Target, a YCII-related protein from Streptomycetaceae: MPLYLLLVYADEEAAEEAGPRTHARTLEEHRAFGRRNATLLRGGHALHPTRTAVSVRHEAPGRVTVTEGPFTGGRTALSGFYAVEAAGLDEAVALAQEVPAPFGGVEVRPVRAFD

Starting minibinder, 94 residues: SEAREKFVRILRSLSDDQKDELIKKYVKYFDENGDDADKEDIIEFLYKLLKDIFSKNGDDDDFDDFTLDNLKKVFQDPNSKSVSKLLEPYMGFV

In silico complex, binder last:
């Protein structure tokens, strides 16, 4: 079956401003998603905040820069992901709708297959 | 840190049923106490949950010598500001 990434994005400021009750329910919902879809789930990780990121940029031939922070700016940032098998894009989008993303959303990205 | 590494091993040792029990009781704590619980109270409650789980199911080598002070050290890590966020990689995303 084709593989898709469900890329979870969040407004980090909004997430930090939410109270511990919201954080706990979001955790519970992620667990429920994983348990409910265990036969399709192939992996996933929650990520540390963007302040822990290091960005490496190939600016020009022979010129590489290393900077603290996320590669792209903006209010929303990648906070985690799932890798799921689905028969096609419509099924992958249906799975993405089940993913808790109270401070942003989910981008569905097909994974390229060899051949 | 040693405390963080041991905590991670303890979380990974939990069965699916134990993880479900932990999450259910953890969420219920906030239903009863709202958003006003401070971080230290949340940490103490989490420690009590773990202790109760392991008392029912026999020994865990890593938990047997894991103290509340060890757990507090885990949450002194600047990347671990939220108890729920620290738990996500082991309870929710896999």
């Amino acid at each position: 079956m084709p593989l898709y990434l469900l890329l979870v994005y969040a407004d980090e400021e909004a997430a930090e401003e939410a109270g511990p009750r919201t954080h706990a329910r979001t955790l519970e919902e992620h667990r429920a998603f994983g348990r409910r879809n265990a036969t399709l789930l192939r992996g996933g990780h929650a990520l540390h905040p963007t302040r822990t990121a290091v960005s490496v940029r190939h600016e020009a031939p022979g010129r590489v820069t290393v900077t603290e922070g996320p590669f792209t700016g903006g209010r929303t940032a990648l906070s985690g992901f799932y890798a799921v098998e689905a028969a096609g894009l419509d099924e992958a989008v249906a799975l993405a709708q089940e993913v808790p993303a109270p401070f942003g959303g989910v981008e569905v990205r097909p994974v390229r297959a060899f051949d | 840190s040693e405390a963080r590494e041991k905590f991670v091993r303890i979380l990974r040792s939990l069965s699916d049923d134990q993880k479900d029990e932990l999450i259910k009781k953890y969420v219920k704590y906030f239903d009863e106490n709202g958003d006003d619980a401070d971080k230290e109270d949340i940490i103490e409650f989490l420690y009590k949950l773990l202790k109760d789980i392991f008392s029912k199911n026999g020994d865990d080598d890593d938990f047997d010598d894991f103290t509340l002070d060890n757990l507090k050290k885990v949450f002194q890590d600047p990347n671990s500001k939220s108890v729920s966020k620290l738990l996500e990689p082991y309870m929710g995303f896999v």

The site centers on a helical stretch of the target bearing Pro20, His23, Ala24, Leu27 and His30, along with arginines 21, 25, 31 and 35. Beside it lie strand residues Gly44 to Ala46, Phe81 and Tyr82, and the segment from His48 to Thr52. The binder meets this surface mainly with helix 2, helix 5 and nearby loops.

All structures and effects on binding described here come from computation, not experiment. Each round makes two replacements in the incumbent, the best binder so far, beginning with the starting design.

## Round 1: I10V and F93N

Ile10, in helix 1, has no stable target contact. Phe93, in the C-terminal loop, rests against target His30, His45, Ala46, Gly80, Phe81 and Tyr82. The pair is predicted to strongly disfavor complex formation.

Neither new residue holds a contact. Exchanging a broad aromatic ring for a small polar amide probably leaves that patch uncovered, although an effect of Val10 on the fold cannot be excluded.

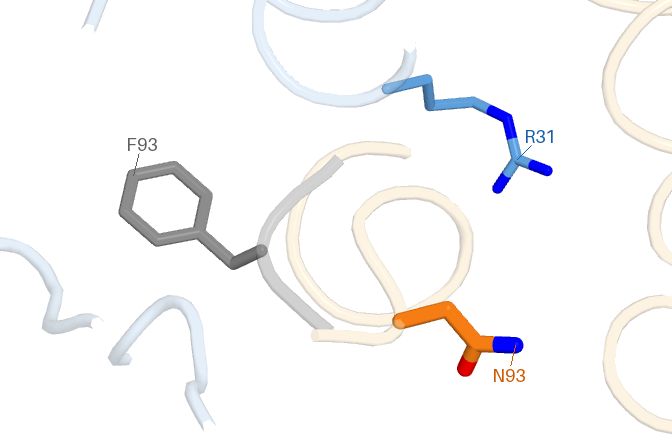
F93N near target Arg31, with the old binder laid onto the new pose; old side chains are gray, new ones orange and target residues blue. Each close-up shows one of several predicted models, with close polar atoms joined by dashes; the text counts only contacts that most of the models share.

## Round 2: F30L and P78A

Phe30, in helix 2, lies against target Pro20, Arg21 and Ala24, while the backbone of loop residue Pro78 hydrogen-bonds to target Arg51. These replacements seem to diminish predicted affinity sharply.

Leu30 no longer reaches target Ala24, and Ala78 loses the hydrogen bond. Leucine may cover too little of the helix, and proline's rigidity may be what orients the loop backbone.

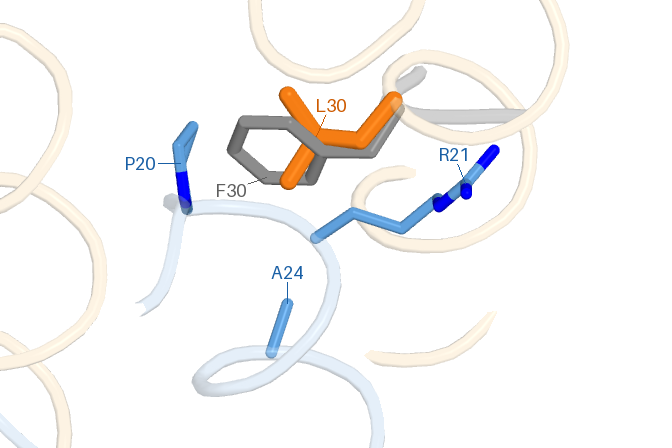
F30L with target Pro20, Arg21 and Ala24.

## Round 3: F93N and V94S

Phe93 covers the patch around target Tyr82, and the terminal Val94 only grazes target Leu41 and Gly44. With both replacements in place, the binder is expected to bind far more loosely.

Asn93 hydrogen-bonds to the backbone of target His30 and touches Leu41, while Ser94 makes no lasting contact. One hydrogen bond appears to be poor compensation for the ring's packing.

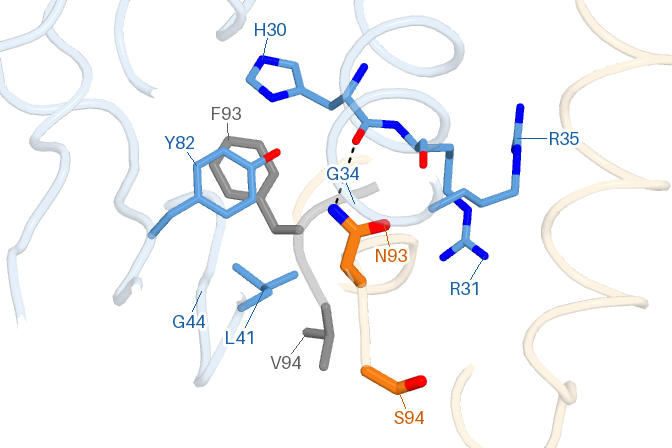
F93N and V94S with target His30, Arg31, Gly34, Arg35, Leu41, Gly44 and Tyr82.

## Round 4: D16S and P78S

Asp16, in helix 2, forms salt bridges with target Arg31 and Arg35, and Pro78 supplies the backbone bond to target Arg51. The computed effect on affinity is detrimental.

Ser16 still hydrogen-bonds to target Arg31, but a neutral hydroxyl cannot form salt bridges. Ser78 lets go of target Arg51. Either loss could account for the decline.

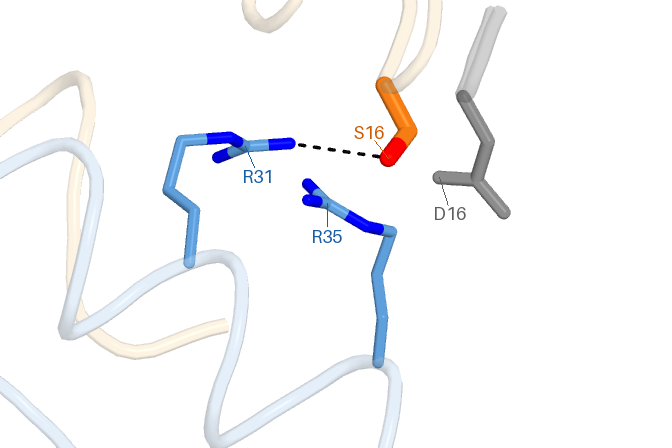
D16S with target Arg31 and Arg35.

## Round 5: E88K and F93N

Glu88, in helix 5, leans on target Leu27, and Phe93 lies across the target's strands. Incorporating both replacements is predicted to reduce affinity greatly.

The variant cannot be placed reliably on the target, so its contacts are unknown. F93N has already accompanied two large losses, which leaves the contribution of the charge reversal unclear.

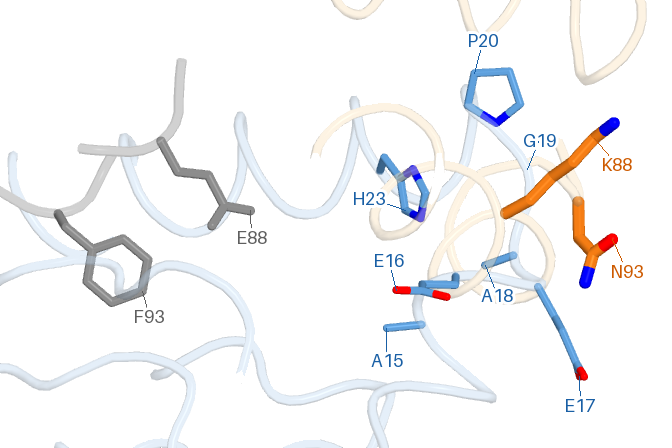
F93N and E88K laid onto the earlier design's pose, with target Ala15 to Pro20 and His23.

## Round 6: Y26A and L87I

Tyr26, in helix 2, contacts target Ala24 and Leu27, and Leu87, in helix 5, also meets target Leu27. Per the model, this pair probably lowers affinity.

Ala26 only brushes target Ala24, and Ile87 has no persistent contact. Target Leu27 thus loses two nonpolar partners, suggesting that reach and shape matter here as well as hydrophobicity.

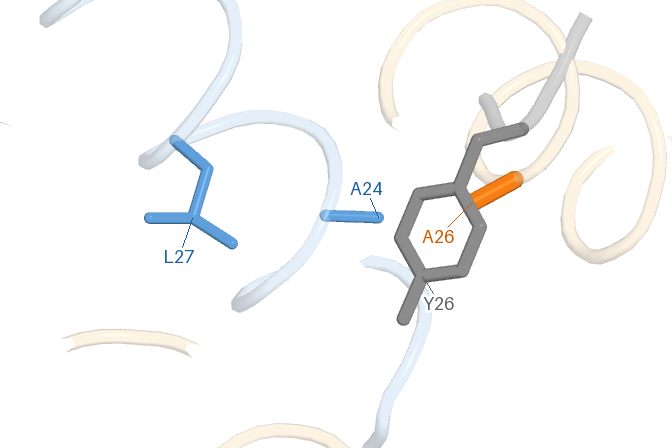
Y26A with target Ala24 and Leu27.

## Round 7: F30M and F93V

Phe30 covers target Pro20, Arg21 and Ala24, and Phe93 covers the patch around target Tyr82. In the model, the pair likely disfavors complex formation.

Met30 keeps target Pro20 and Ala24 but loses Arg21. Val93 makes only glancing contact with target His30, Arg31 and Tyr82. Both side chains remain nonpolar, so the missing feature may be the flat face of a ring.

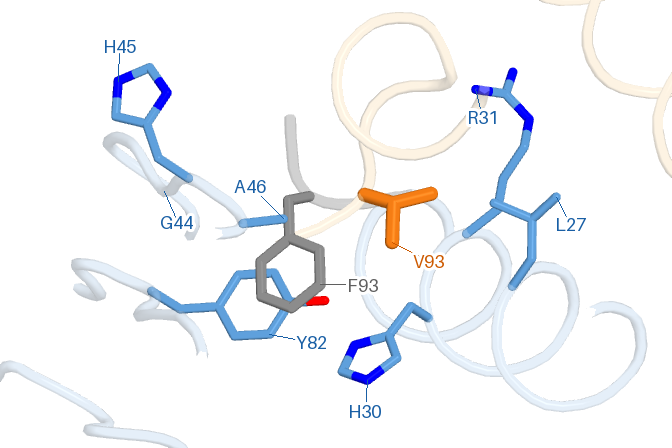
F93V with target Leu27, His30, Arg31, Gly44, His45, Ala46 and Tyr82.

## Round 8: P78S and S84R

Pro78 bonds through its backbone to target Arg51, and Ser84, in helix 5, sits against target His23. Together the replacements appear to cut modelled affinity severely.

No dependable pose emerges. A long, cationic arginine may fit poorly in serine's place on an arginine-rich target, but the loop also loses its proline.

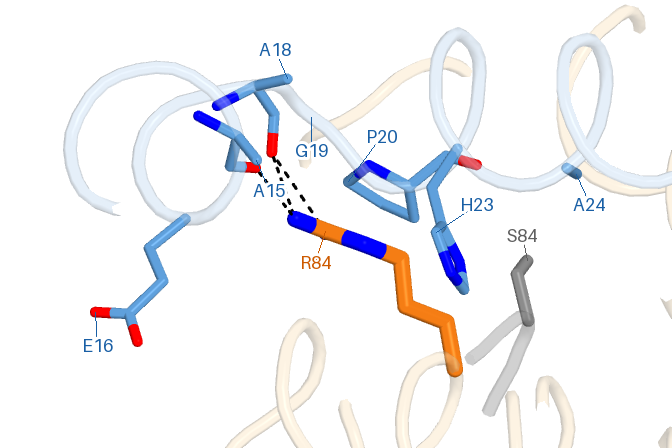
S84R with target Ala15, Glu16, Ala18, Gly19, Pro20, His23 and Ala24.

## Round 9: P78L and F93L

Pro78 links its loop to target Arg51, while Phe93 spans target His30 and the adjacent strands. Once both become leucine, the binder is predicted to hold the target more loosely.

The pose shifts, and Leu78 has no stable contact. Leu93 forms a backbone-to-backbone hydrogen bond with target Ala46 but does not reproduce the ring's packing. Aliphatic bulk seems an inadequate substitute.

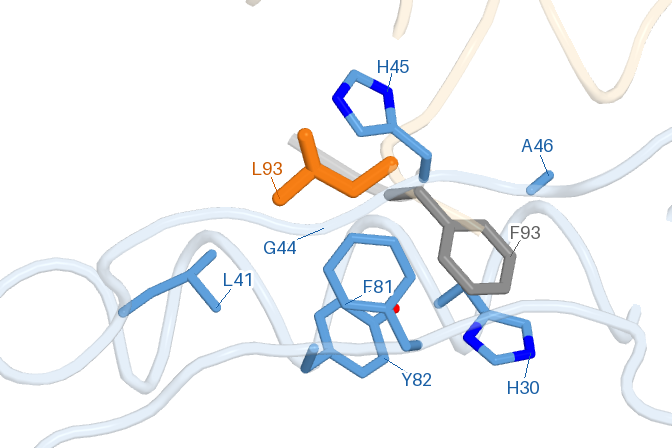
F93L with target His30, Leu41, Gly44, His45, Ala46, Phe81 and Tyr82.

## Round 10: F30E and M91D

Phe30 rests on target Pro20, Arg21 and Ala24, and Met91, in helix 5, lightly touches target Leu27 and Arg31. The expected effect on affinity is strongly detrimental.

The predicted arrangement is too uncertain to show contacts. Although arginines are near both positions, carboxylates are costly to shield from water and probably suit the neighboring nonpolar surfaces poorly.

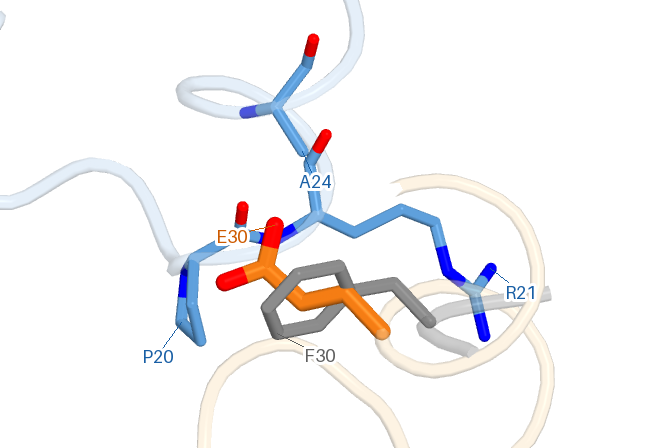
F30E laid onto the earlier design's pose, with target Pro20, Arg21 and Ala24.

## Round 11: K81S and V94S

Loop residue Lys81 has no stable target contact, and Val94 skims target Leu41 and Gly44. Incorporating the two serines is predicted to boost affinity, and this variant becomes the incumbent.

Neither serine holds a contact, so direct interactions do not explain the gain. Elsewhere, Ser84 reaches target Leu27, Lys85 reaches target His23 and Phe93 adds target Gly44. Removing a positive charge may help against this basic site. The tolerance of V94S here also points to F93N as the main liability in round 3.

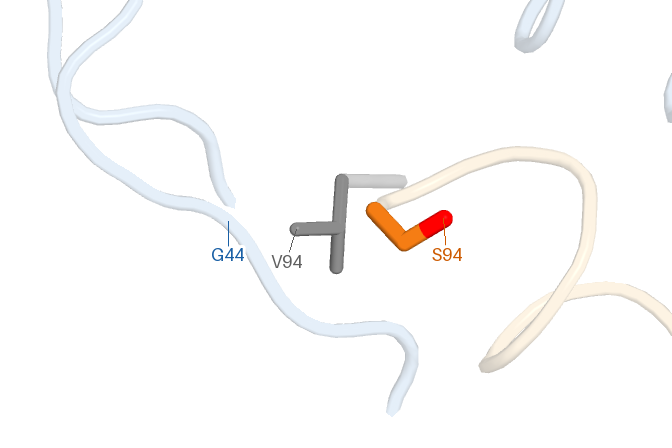
V94S with target Gly44.

## Round 12: N79R and L87Y

In the incumbent, loop residue Asn79 makes a backbone hydrogen bond to target Arg51, and Leu87 contacts target Leu27. Per the model, these replacements probably lower affinity by a wide margin.

The complex has no reliable geometry. Arg79 could be repelled by target Arg51, and tyrosine, like isoleucine earlier, may be the wrong shape for position 87.

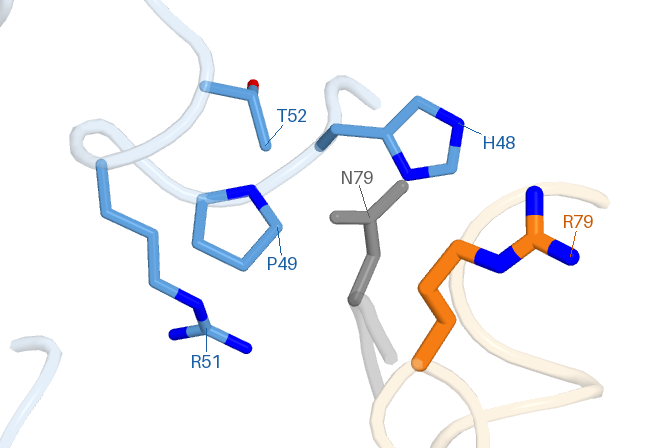
N79R with target His48, Pro49, Arg51 and Thr52.

## Round 13: D31G and F93M

Asp31, in helix 2, forms salt bridges with target Arg21 and Arg25, and Phe93 covers the strand patch, now including target Gly44. Complex formation is computed to be heavily disfavored.

Gly31 loses both salt bridges and may also loosen the helix. Met93 leaves the patch for target Gly34 and Arg35. Two anchors disappear together, so neither can be singled out.

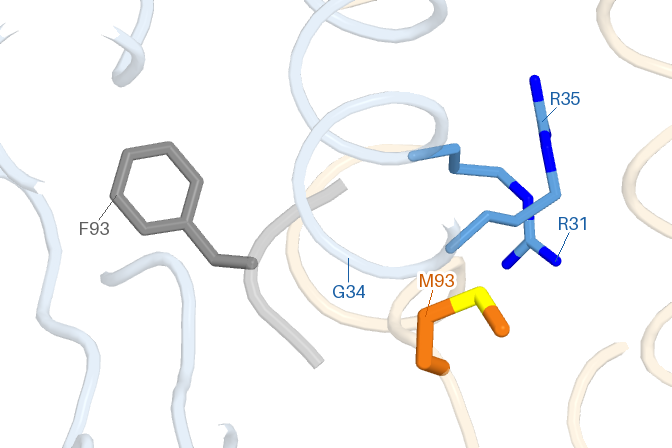
F93M with target Arg31, Gly34 and Arg35, the old binder laid onto the new pose.

## Round 14: M91L and G92I

In helix 5, Met91 and Gly92 both lightly touch target Leu27 and Arg31, and Gly92 also grazes target His30 and Tyr82. The pair seems to enhance predicted affinity and passes into the incumbent, alongside K81S and V94S.

Leu91 packs against target Leu27 and makes a backbone hydrogen bond to Arg31. Ile92 contacts target Leu27, His30 and Tyr82, while Phe93 gives up its contact with His30. The branched side chains plausibly fill loosely occupied space, though their separate contributions are unknown.

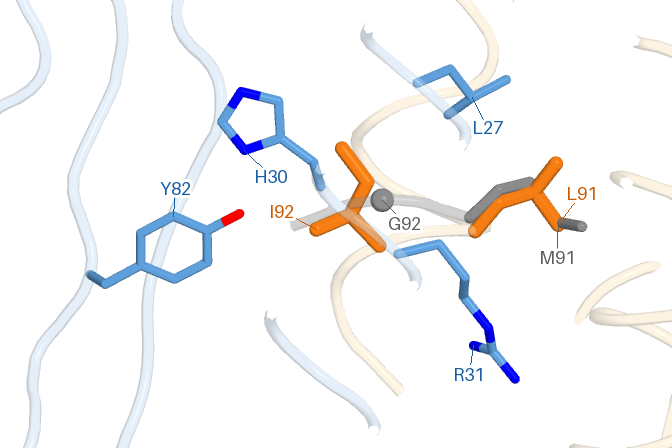
G92I and M91L with target Leu27, His30, Arg31 and Tyr82.

## Round 15: S82E and S84V

Loop residue Ser82 hydrogen-bonds to target His23, which Ser84 also touches. With these replacements adopted, the binder is expected to bind much more weakly.

Val84 extends its contacts to target Pro20 and Ala24, but Glu82 loses His23, and Asp16 loses its salt bridge to target Arg35. The added packing apparently cannot offset these losses, or may itself disturb the fit.

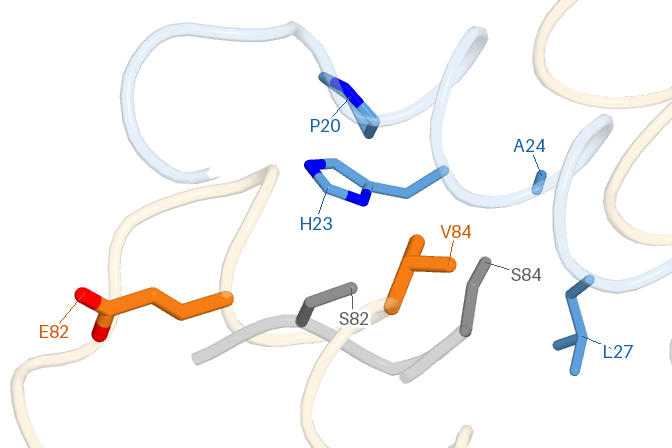
S84V and S82E with target Pro20, His23, Ala24 and Leu27.

## Round 16: D31W and D35I

Asp31 pairs with target Arg21 and Arg25. Loop residue Asp35 touches target Gly19 and Pro20 and hydrogen-bonds to the backbone of Arg21. The modelled effect on affinity is highly detrimental.

No trustworthy pose is found. Neither hydrophobic side chain can pair with arginine or accept a backbone hydrogen bond, which is the likely difficulty.

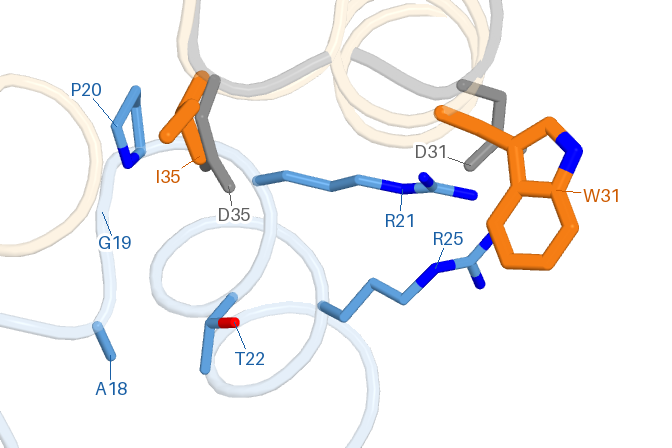
D35I and D31W laid onto the earlier design's pose, with target Ala18 to Thr22 and Arg25.

## The final design and what the target favors

The best design is that of round 14, carrying K81S, M91L, G92I and V94S. It is predicted to bind better than the start, with a confidently modelled interface.

Final sequence: SEAREKFVRILRSLSDDQKDELIKKYVKYFDENGDDADKEDIIEFLYKLLKDIFSKNGDDDDFDDFTLDNLKKVFQDPNSSSVSKLLEPYLIFS

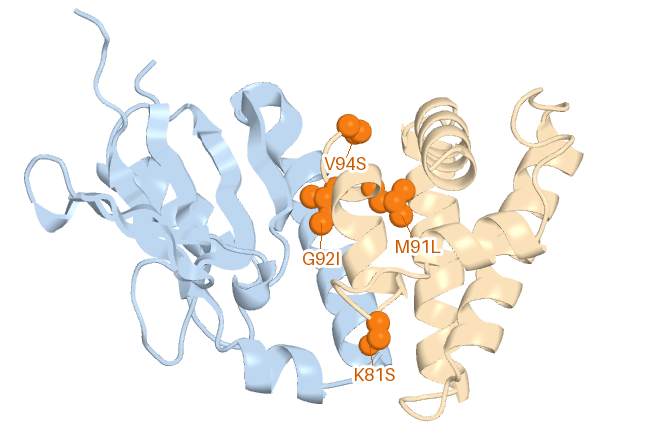
The final complex, with the target pale blue, the binder pale orange and side chains that differ from the start as orange spheres.

Because replacements come in pairs, preferences at single positions are inferences. The predictions favor a nonpolar core: Phe93 on the target's strands near Tyr82, Phe30 over target Pro20 and Ala24, and Tyr26, Leu87, Leu91 and Ile92 around target Leu27. At the rim, they favor acidic binder residues, with Asp16, Asp17 and Asp20 facing the target's Arg31 and Arg35 pair, Asp31 facing target Arg21 and Arg25, and Asp35 bonding to the backbone of target Arg21. They also favor Pro78 and Asn79 presenting their backbone to target Arg51, and small serines at 82 and 84 beside target His23. Serine is accommodated at 81 and 94.

The changes to avoid, on these predictions, are replacing either phenylalanine with a nonaromatic residue, removing the rim aspartates or Pro78, placing charge in the nonpolar core, and adding arginine or lysine at this already basic site.